# Side-chain swaps in a minibinder against acyl-CoA thioesterase

The target is acyl-CoA thioesterase.

Target sequence: MNLEEKIQNSETHVFKVVFPKITNHHNTMFGGTVMEMMDEVAFMTATRFSRKRIVTVSSDKIDFKKPIPSGTLVELIGSIKHVGNTSVKVHVDIFTEKMYQEGRDLAVSGEFTLVSVDENGKPVSIK

Starting binder: SELARLRAYFEKLAAMDDPEGRRAGEKALRELDELVASGKDSIKALYKLNQKYFVAFRKAAFRR

Computed backbone of the complex, before any changes:
Amino acid sequence: MNLEEKIQNSETHVFKVVFPKITNHHNTMFGGTVMEMMDEVAFMTATRFSRKRIVTVSSDKIDFKKPIPSGTLVELIGSIKHVGNTSVKVHVDIFTEKMYQEGRDLAVSGEFTLVSVDENGKPVSIK
Amino acid sequence: SELARLRAYFEKLAAMDDPEGRRAGEKALRELDELVASGKDSIKALYKLNQKYFVAFRKAAFRR
């Protein structure tokens, strides 16, 4: 499988409902929870690309454009934007969608750098 | 409400059974206190502070 096919096949879409339990009964999702969900999607994307042991080493340019309200639907989309020797950069978008109206809004976007590692945590080829 | 949740989140990091995680959590709480004391604790500032310590959270959560 060539590099472009691996990138395309690794694109990851996750759909969730933002129940009150997820927001701990607050009106909006805690920023820490948002980033954890984004990291999970980035991890899935990098794993599906490489099938290697993957760790997140940095996050950059996380732009919280809008709060994510309780009682909404979200779609998280992870895609590979760059492939290094031992690393990938994964772009993650979160779209919000109301339950009973059509349309969606981009609520959060960010970039995560993930590295392939051996059992001792040393970087190895991600390819 | 974001402020209160972020404080609790950093307190959790500062109470972890990982020395590097505890130090990061203590530093994060001091920075949060400074942000609040200066009146600069906007929602955007809280998100930036959270992002600053996010990787420390992930590393501490995976270490045993």

All structures and binding outcomes here are computed predictions, not measurements.

## Round 1

What do L6→Y, K59→R and F62→R do to the starting binder, in which L6 rests on target F30 while K59 and F62 make no lasting contact?

Predicted binding is stronger, so this variant becomes the incumbent, the design that later swaps build on and are compared with. Y6 still lies against target F30, R59 stays free, and R62 forms a salt bridge with target D39 and meets F43. Binder E2 loses its hold on target F30 and G31, and binder Y47 leaves G31. The larger ring and the new charge pair may both help, but this round cannot separate them.

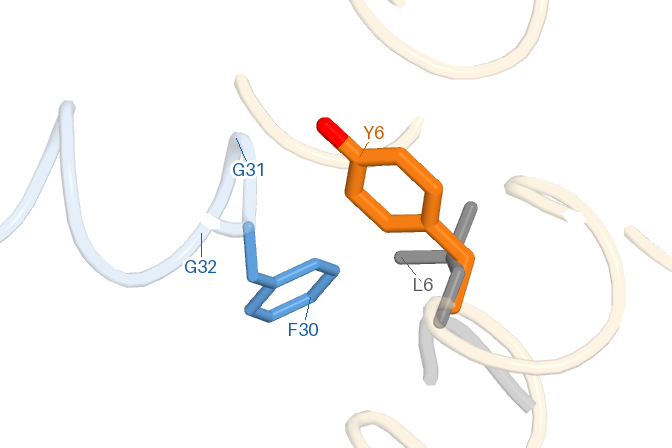
Binder L6→Y beside target F30, G31 and G32, with the old side chain gray, the new one orange and target residues blue. Dashes in these pictures mark polar contacts in a single prediction; the text counts only contacts that most of the models share.

## Round 2

What happens with R5→E, Y9→E and R62→F? Binder R5 hydrogen-bonds to the backbone of target T23 and T28 and lies against H26 and F30. Y9 touches target F30 and hydrogen-bonds to E36, while R62 engages target D39 and F43.

The predicted effect is strongly negative, and no reliable bound structure emerges. Probably the lost polar bonds matter, along with placing a negative charge near target E36.

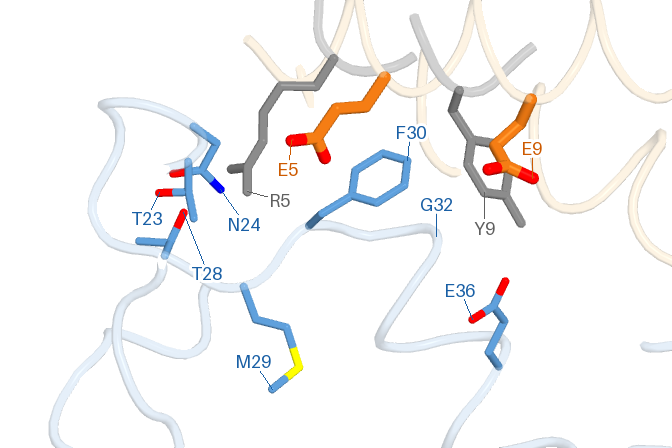
Binder R5→E and Y9→E, with target T23, T28, F30 and E36.

## Round 3

How does the binder fare with Y9→Q, N50→E and Q51→D? Y9 contacts target F30 and E36, N50 grazes target G31, G32 and M35, and Q51 sits against target M35 and I62.

It is far inferior by the score and cannot be placed on the target with confidence. Losing a ring while bringing two acids toward a largely nonpolar patch is a plausible cause.

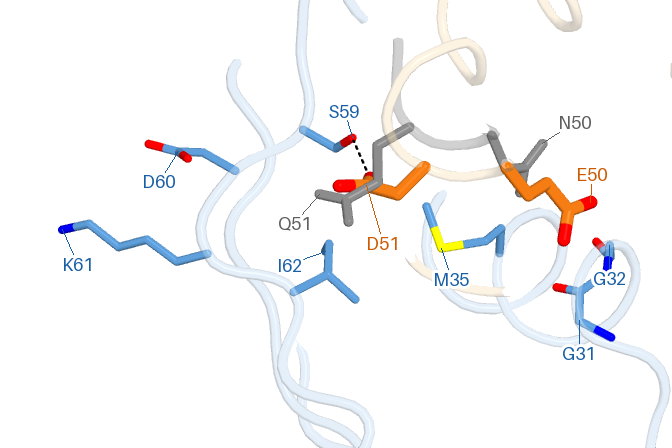
Binder Q51→D and N50→E near target G31, G32, M35 and I62.

## Round 4

Binder R5 contacts target T23, H26, T28 and F30, Y6 also meets F30, and F54 covers target M35, E36 and D39. What follows from R5→S, Y6→M and F54→V?

Predicted binding is much weaker, leaving the bound arrangement uncertain. Serine and valine probably cannot reach as far as the residues they replace, and two aromatic rings go at once.

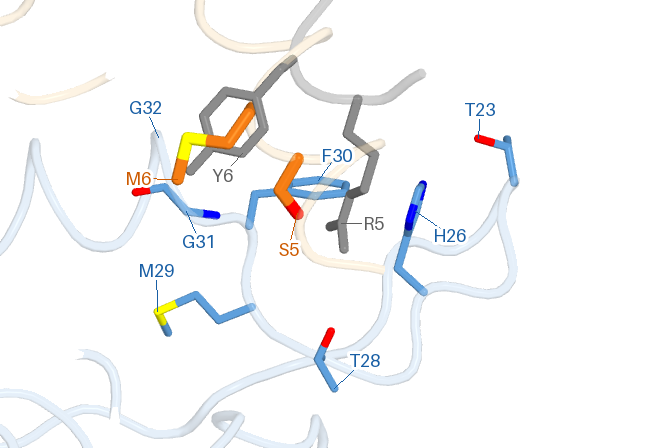
Binder R5→S and Y6→M, with target T23, H26, T28 and F30.

## Round 5

What is the effect of N50→L, F54→M and R59→A? N50 only skims the target, F54 lies over target M35, E36 and D39, and R59 has no steady partner.

The predicted effect is negative. L50 settles against target F30, G31, G32 and M35. M54 keeps target M35 and D39 but trades E36 for F112, and A59 remains free. The added packing apparently fails to compensate, perhaps because flexible methionine is a poor substitute for a flat ring.

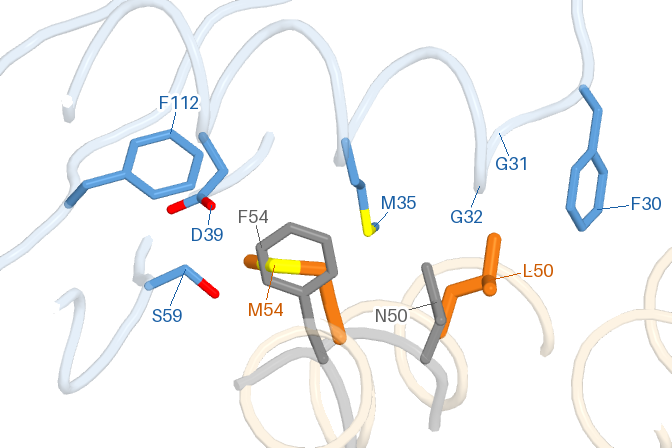
Binder F54→M and N50→L among target F30, M35, D39 and F112.

## Round 6

What does Y9→T do alone, given that the tyrosine leans on target F30 and hydrogen-bonds to E36?

By the score the variant is far inferior, and it finds no dependable position on the target. Threonine also has a hydroxyl, but probably lacks the length to bring it to E36 and the surface to cover F30. A swap at this position could thus be enough to explain rounds 2 and 3.

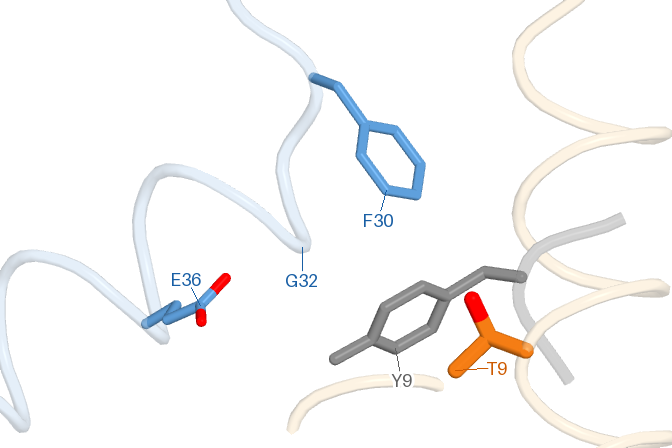
Binder Y9→T, with target F30, G32 and E36.

## Round 7

How do Y47→H, R58→H and R62→Y work together? Y47 rests on target F64, R58 touches target E36, and R62 touches target F43. Both arginines form salt bridges with target D39.

The variant is superior by the score, and all three swaps enter the incumbent. H47 keeps target F64, H58 contacts target D39 and T56 with hydrogen bonds to D39 and the T56 backbone, and Y62 just brushes D39. Binder Y9 gains packing against target E36, while Q51 leaves target M35. Two salt bridges to D39 are evidently not required, though no single swap can take the credit.

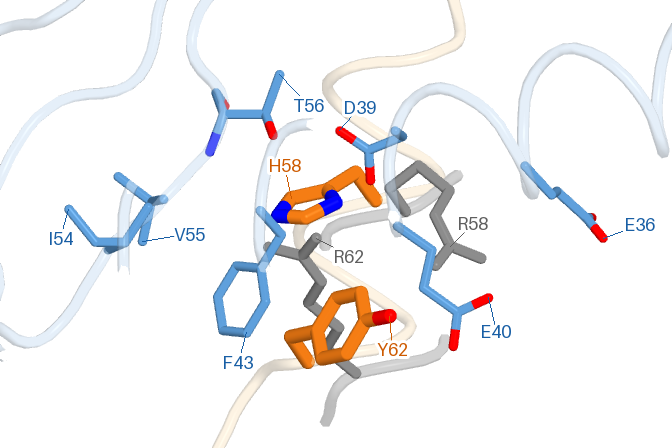
Binder R58→H and R62→Y near target E36, D39, F43 and T56.

## Round 8

Binder V55 nestles against V57 on a target strand. What comes of V55→W?

Predicted binding is much weaker. W55 makes only glancing contact with target T56 and V57. Binder F54 moves from target M35 and E36 to S59, and H58 loses its packing on target T56, although N50 and Q51 pick up target M35. The bulky indole seems to disturb its neighbours' fit without gaining a good seat itself.

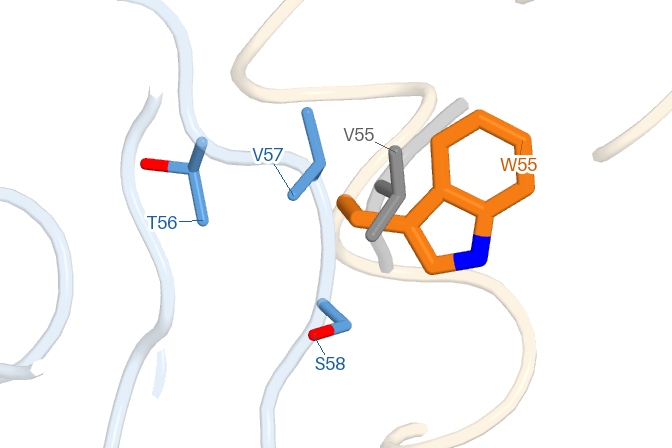
Binder V55→W beside target T56, V57 and S58.

## Round 9

What about Y9→M, N50→V and F54→Y? Y9 contacts target F30, G32 and E36, N50 lightly touches target G31, G32 and M35, and F54 meets target M35, E36 and D39.

The predicted effect is sharply negative, with no trustworthy model of the complex. Methionine cannot reproduce the tyrosine's hydrogen bond to E36, which may be enough, so the cost of a hydroxyl at position 54 remains unknown.

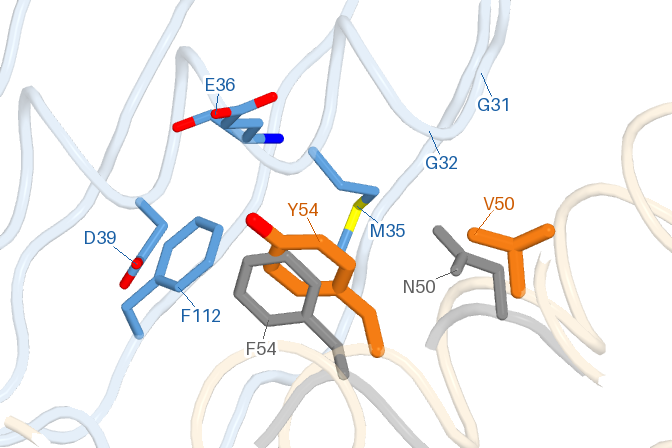
Binder F54→Y and N50→V, with target G31, M35, E36 and D39.

## Round 10

Binder Q51 touches target I62 and hydrogen-bonds to the S59 backbone, F54 covers target M35, E36 and D39, and H58 bonds to target D39 and T56. Where do Q51→L, F54→E and H58→N lead?

They give far weaker predicted binding and an unresolved placement. A likely contributor is E54, which puts an acid where a ring lay between two target acids.

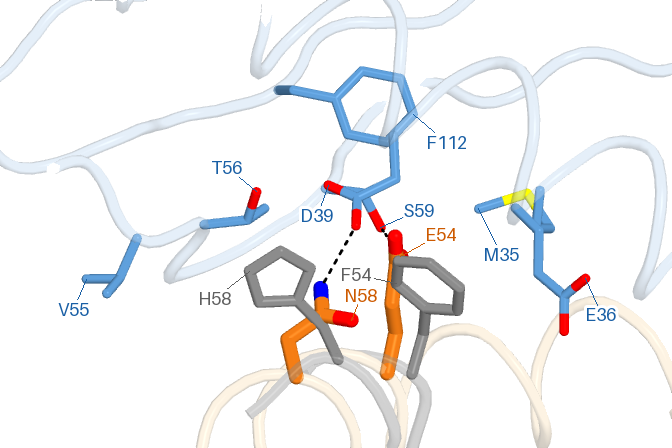
Binder F54→E and H58→N near target M35, E36, D39 and T56.

## Round 11

What results from F10→L, H47→Y and A56→P? Of the three old residues, only H47 has a steady partner, target F64.

This variant is greatly inferior by the score, and its binding geometry is uncertain. Earlier incumbents tolerate Y47, so suspicion falls on proline, which tends to break helices and here sits in the third. F10 may also support the binder's own fold.

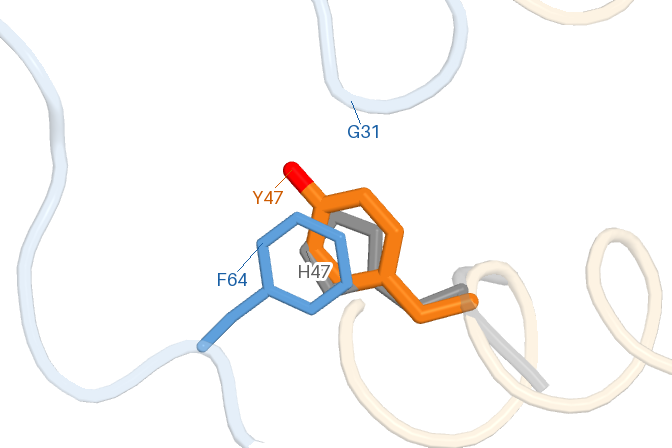
Binder H47→Y with target G31 and F64, the variant overlaid on the earlier design's pose.

## Round 12

Binder N50 hardly reaches target G31, G32 and M35. How does N50→W change things?

The predicted effect is large and negative, and no convincing complex forms. There is probably too little room for an indole, whereas the smaller leucine of round 5 still allows a bound model. Light contact need not mean spare space.

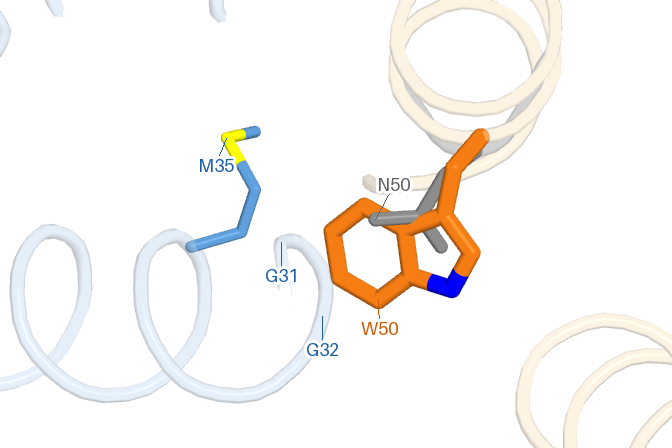
Binder N50→W facing target G31, G32 and M35.

## Round 13

What happens with H58→R, when the histidine hydrogen-bonds to target D39 and the backbone of T56?

Predicted binding is stronger, and R58 joins the incumbent. It lies against target D39 and forms a salt bridge with it, while binder Y62 gains a hydrogen bond to the same acid. A charged partner plus a neutral donor appears to suit D39. The design now differs from the round 1 variant only by H47 and Y62, so that pair is beneficial without H58.

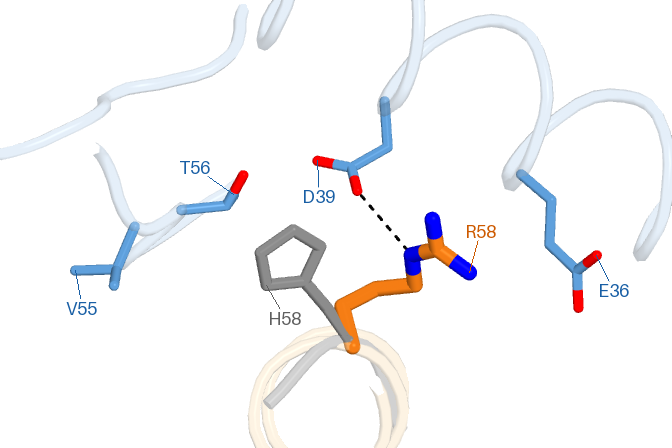
Binder H58→R, with target E36, D39, V55 and T56.

## Round 14

Binder L13 has no regular contact with the target. What does L13→Y bring?

Predicted binding is about the same, so the incumbent keeps L13. Y13 grazes target E36. Binder E2 gains a hydrogen bond to the backbone of target G31 and N50 meets target M35, while Y9 loses target G32. Position 13 seems too peripheral to add much.

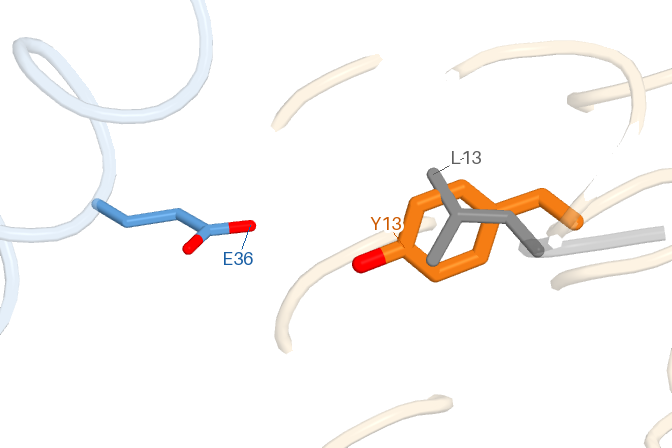
Binder L13→Y near target E36.

## Round 15

How does F54→I compare with the incumbent, whose ring spans target M35, E36 and D39?

It is far inferior by the score. I54 retains only M35, and binder Y62 loses its bond to target D39, though H47 and N50 gain contact with target M35. Hydrophobicity alone seems insufficient: the ring's breadth and shape probably matter, consistent with the valine and methionine variants.

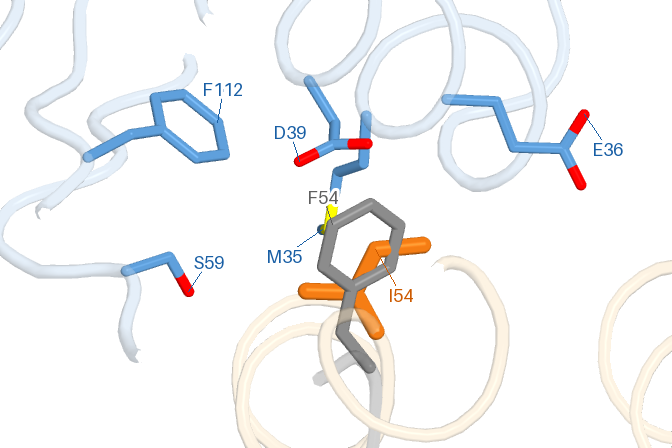
Binder F54→I among target M35, E36, D39, S59 and F112.

## Round 16

What do R5→V, Y6→T and V55→W do? R5 touches target H26 and F30 and bonds to the T28 backbone. Y6 now lies on target F30 and G31 and bonds to the G32 backbone, and V55 meets target V57 and S58.

Much weaker predicted binding follows, without a reliable placement. W55 is already costly alone in round 8, and shortening two side chains probably removes their backbone bonds as well.

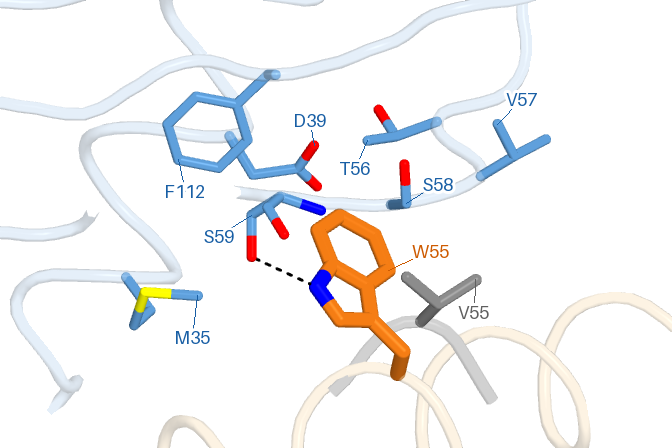
Binder V55→W, with target T56, V57, S58 and S59.

## Round 17

None of binder A15, D33 and K40 steadily touches the target. What is the result of A15→G, D33→N and K40→R?

The predicted effect is roughly neutral, and the incumbent stands. The new residues also stay off the interface, which probably explains the tolerance.

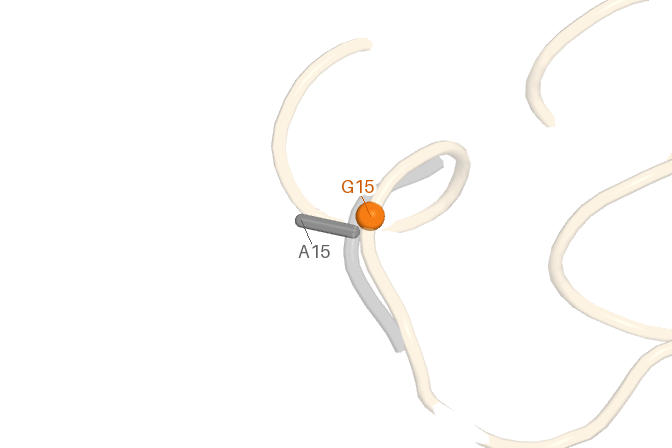
Binder A15→G, with no target residue near enough to draw.

## Round 18

How does the design respond to E2→S, F54→M and R58→V? E2 skirts target T28, F30 and G31, F54 covers target M35, E36 and D39, and R58 pairs with that D39.

The predicted effect is heavily negative, and the complex is too uncertain to read contacts from. Removing both the ring and the positive charge beside D39 is the likeliest explanation.

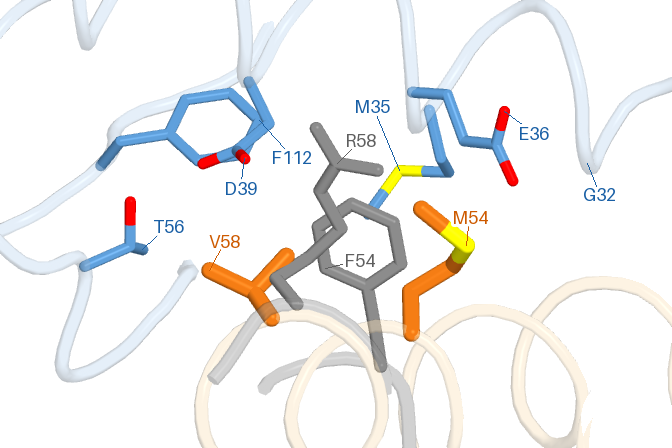
Binder F54→M and R58→V with target M35, E36, D39 and T56, the variant overlaid on the earlier design's pose.

## Round 19

Binder Y6 rests on target F30 and G31 and hydrogen-bonds to the G32 backbone. What does Y6→L do?

Predicted binding is far weaker, so Y6 stays. L6 touches only target F30, and binder Y62 loses its bond to target D39. New contacts from E2 to target F30 and G31, and from N50 to target M35, do not compensate. Tyrosine's advantage probably comes from combining a ring with a hydrogen-bonding tip.

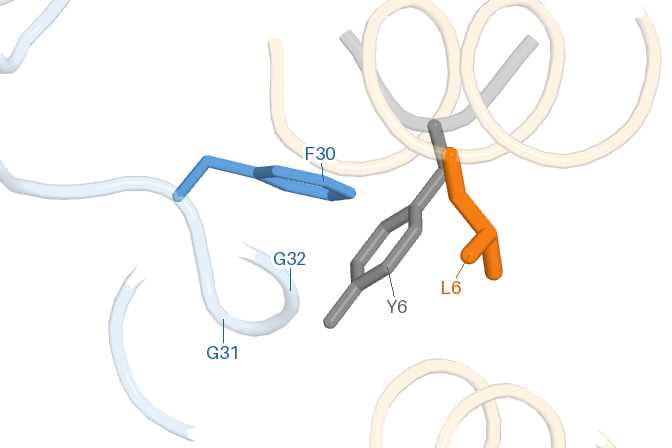
Binder Y6→L beside target F30, G31 and G32.

## The best design and what the target wants

The incumbent from round 13 ranks highest, with far stronger predicted binding than the start and a confidently modelled interface. It carries L6→Y, Y47→H, K59→R and F62→Y.

Final sequence: SELARYRAYFEKLAAMDDPEGRRAGEKALRELDELVASGKDSIKALHKLNQKYFVAFRRAAYRR

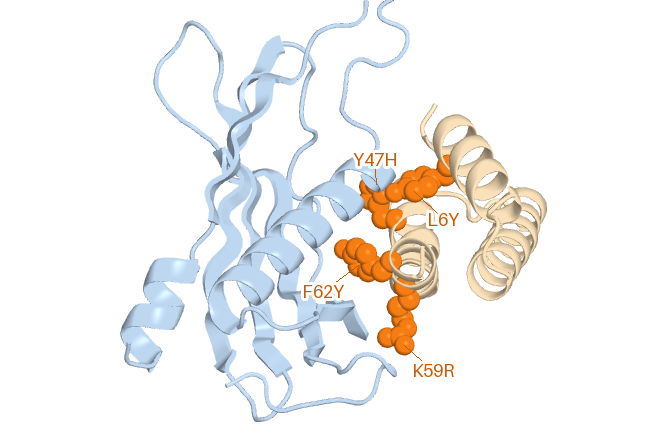
The final complex, with the target pale blue, the binder pale orange and side chains that differ from the start as orange spheres.

On the binder's first helix, the predictions favor tyrosines at 6 and 9, which cover target F30 and hydrogen-bond to the G32 backbone and E36 respectively. Single swaps support both. A long donor, R5, reaches the backbone of target T28, though it is only tested in combination.

On the third helix, they favor phenylalanine at 54 across target M35, E36 and D39, compact valine at 55 against target V57 and S58, and arginine at 58 paired with target D39. H47 on target F64 and Y62 bonding to D39 are supported as a pair, while Q51 adds contact with target I62.

The predictions argue against replacing the rings at 6, 9 or 54 with smaller side chains, and against tryptophan at 50 or 55. Less directly, they disfavor acids facing target E36 and D39, and proline within the third helix. The swaps tried at binder positions 13, 15, 33 and 40 make little difference.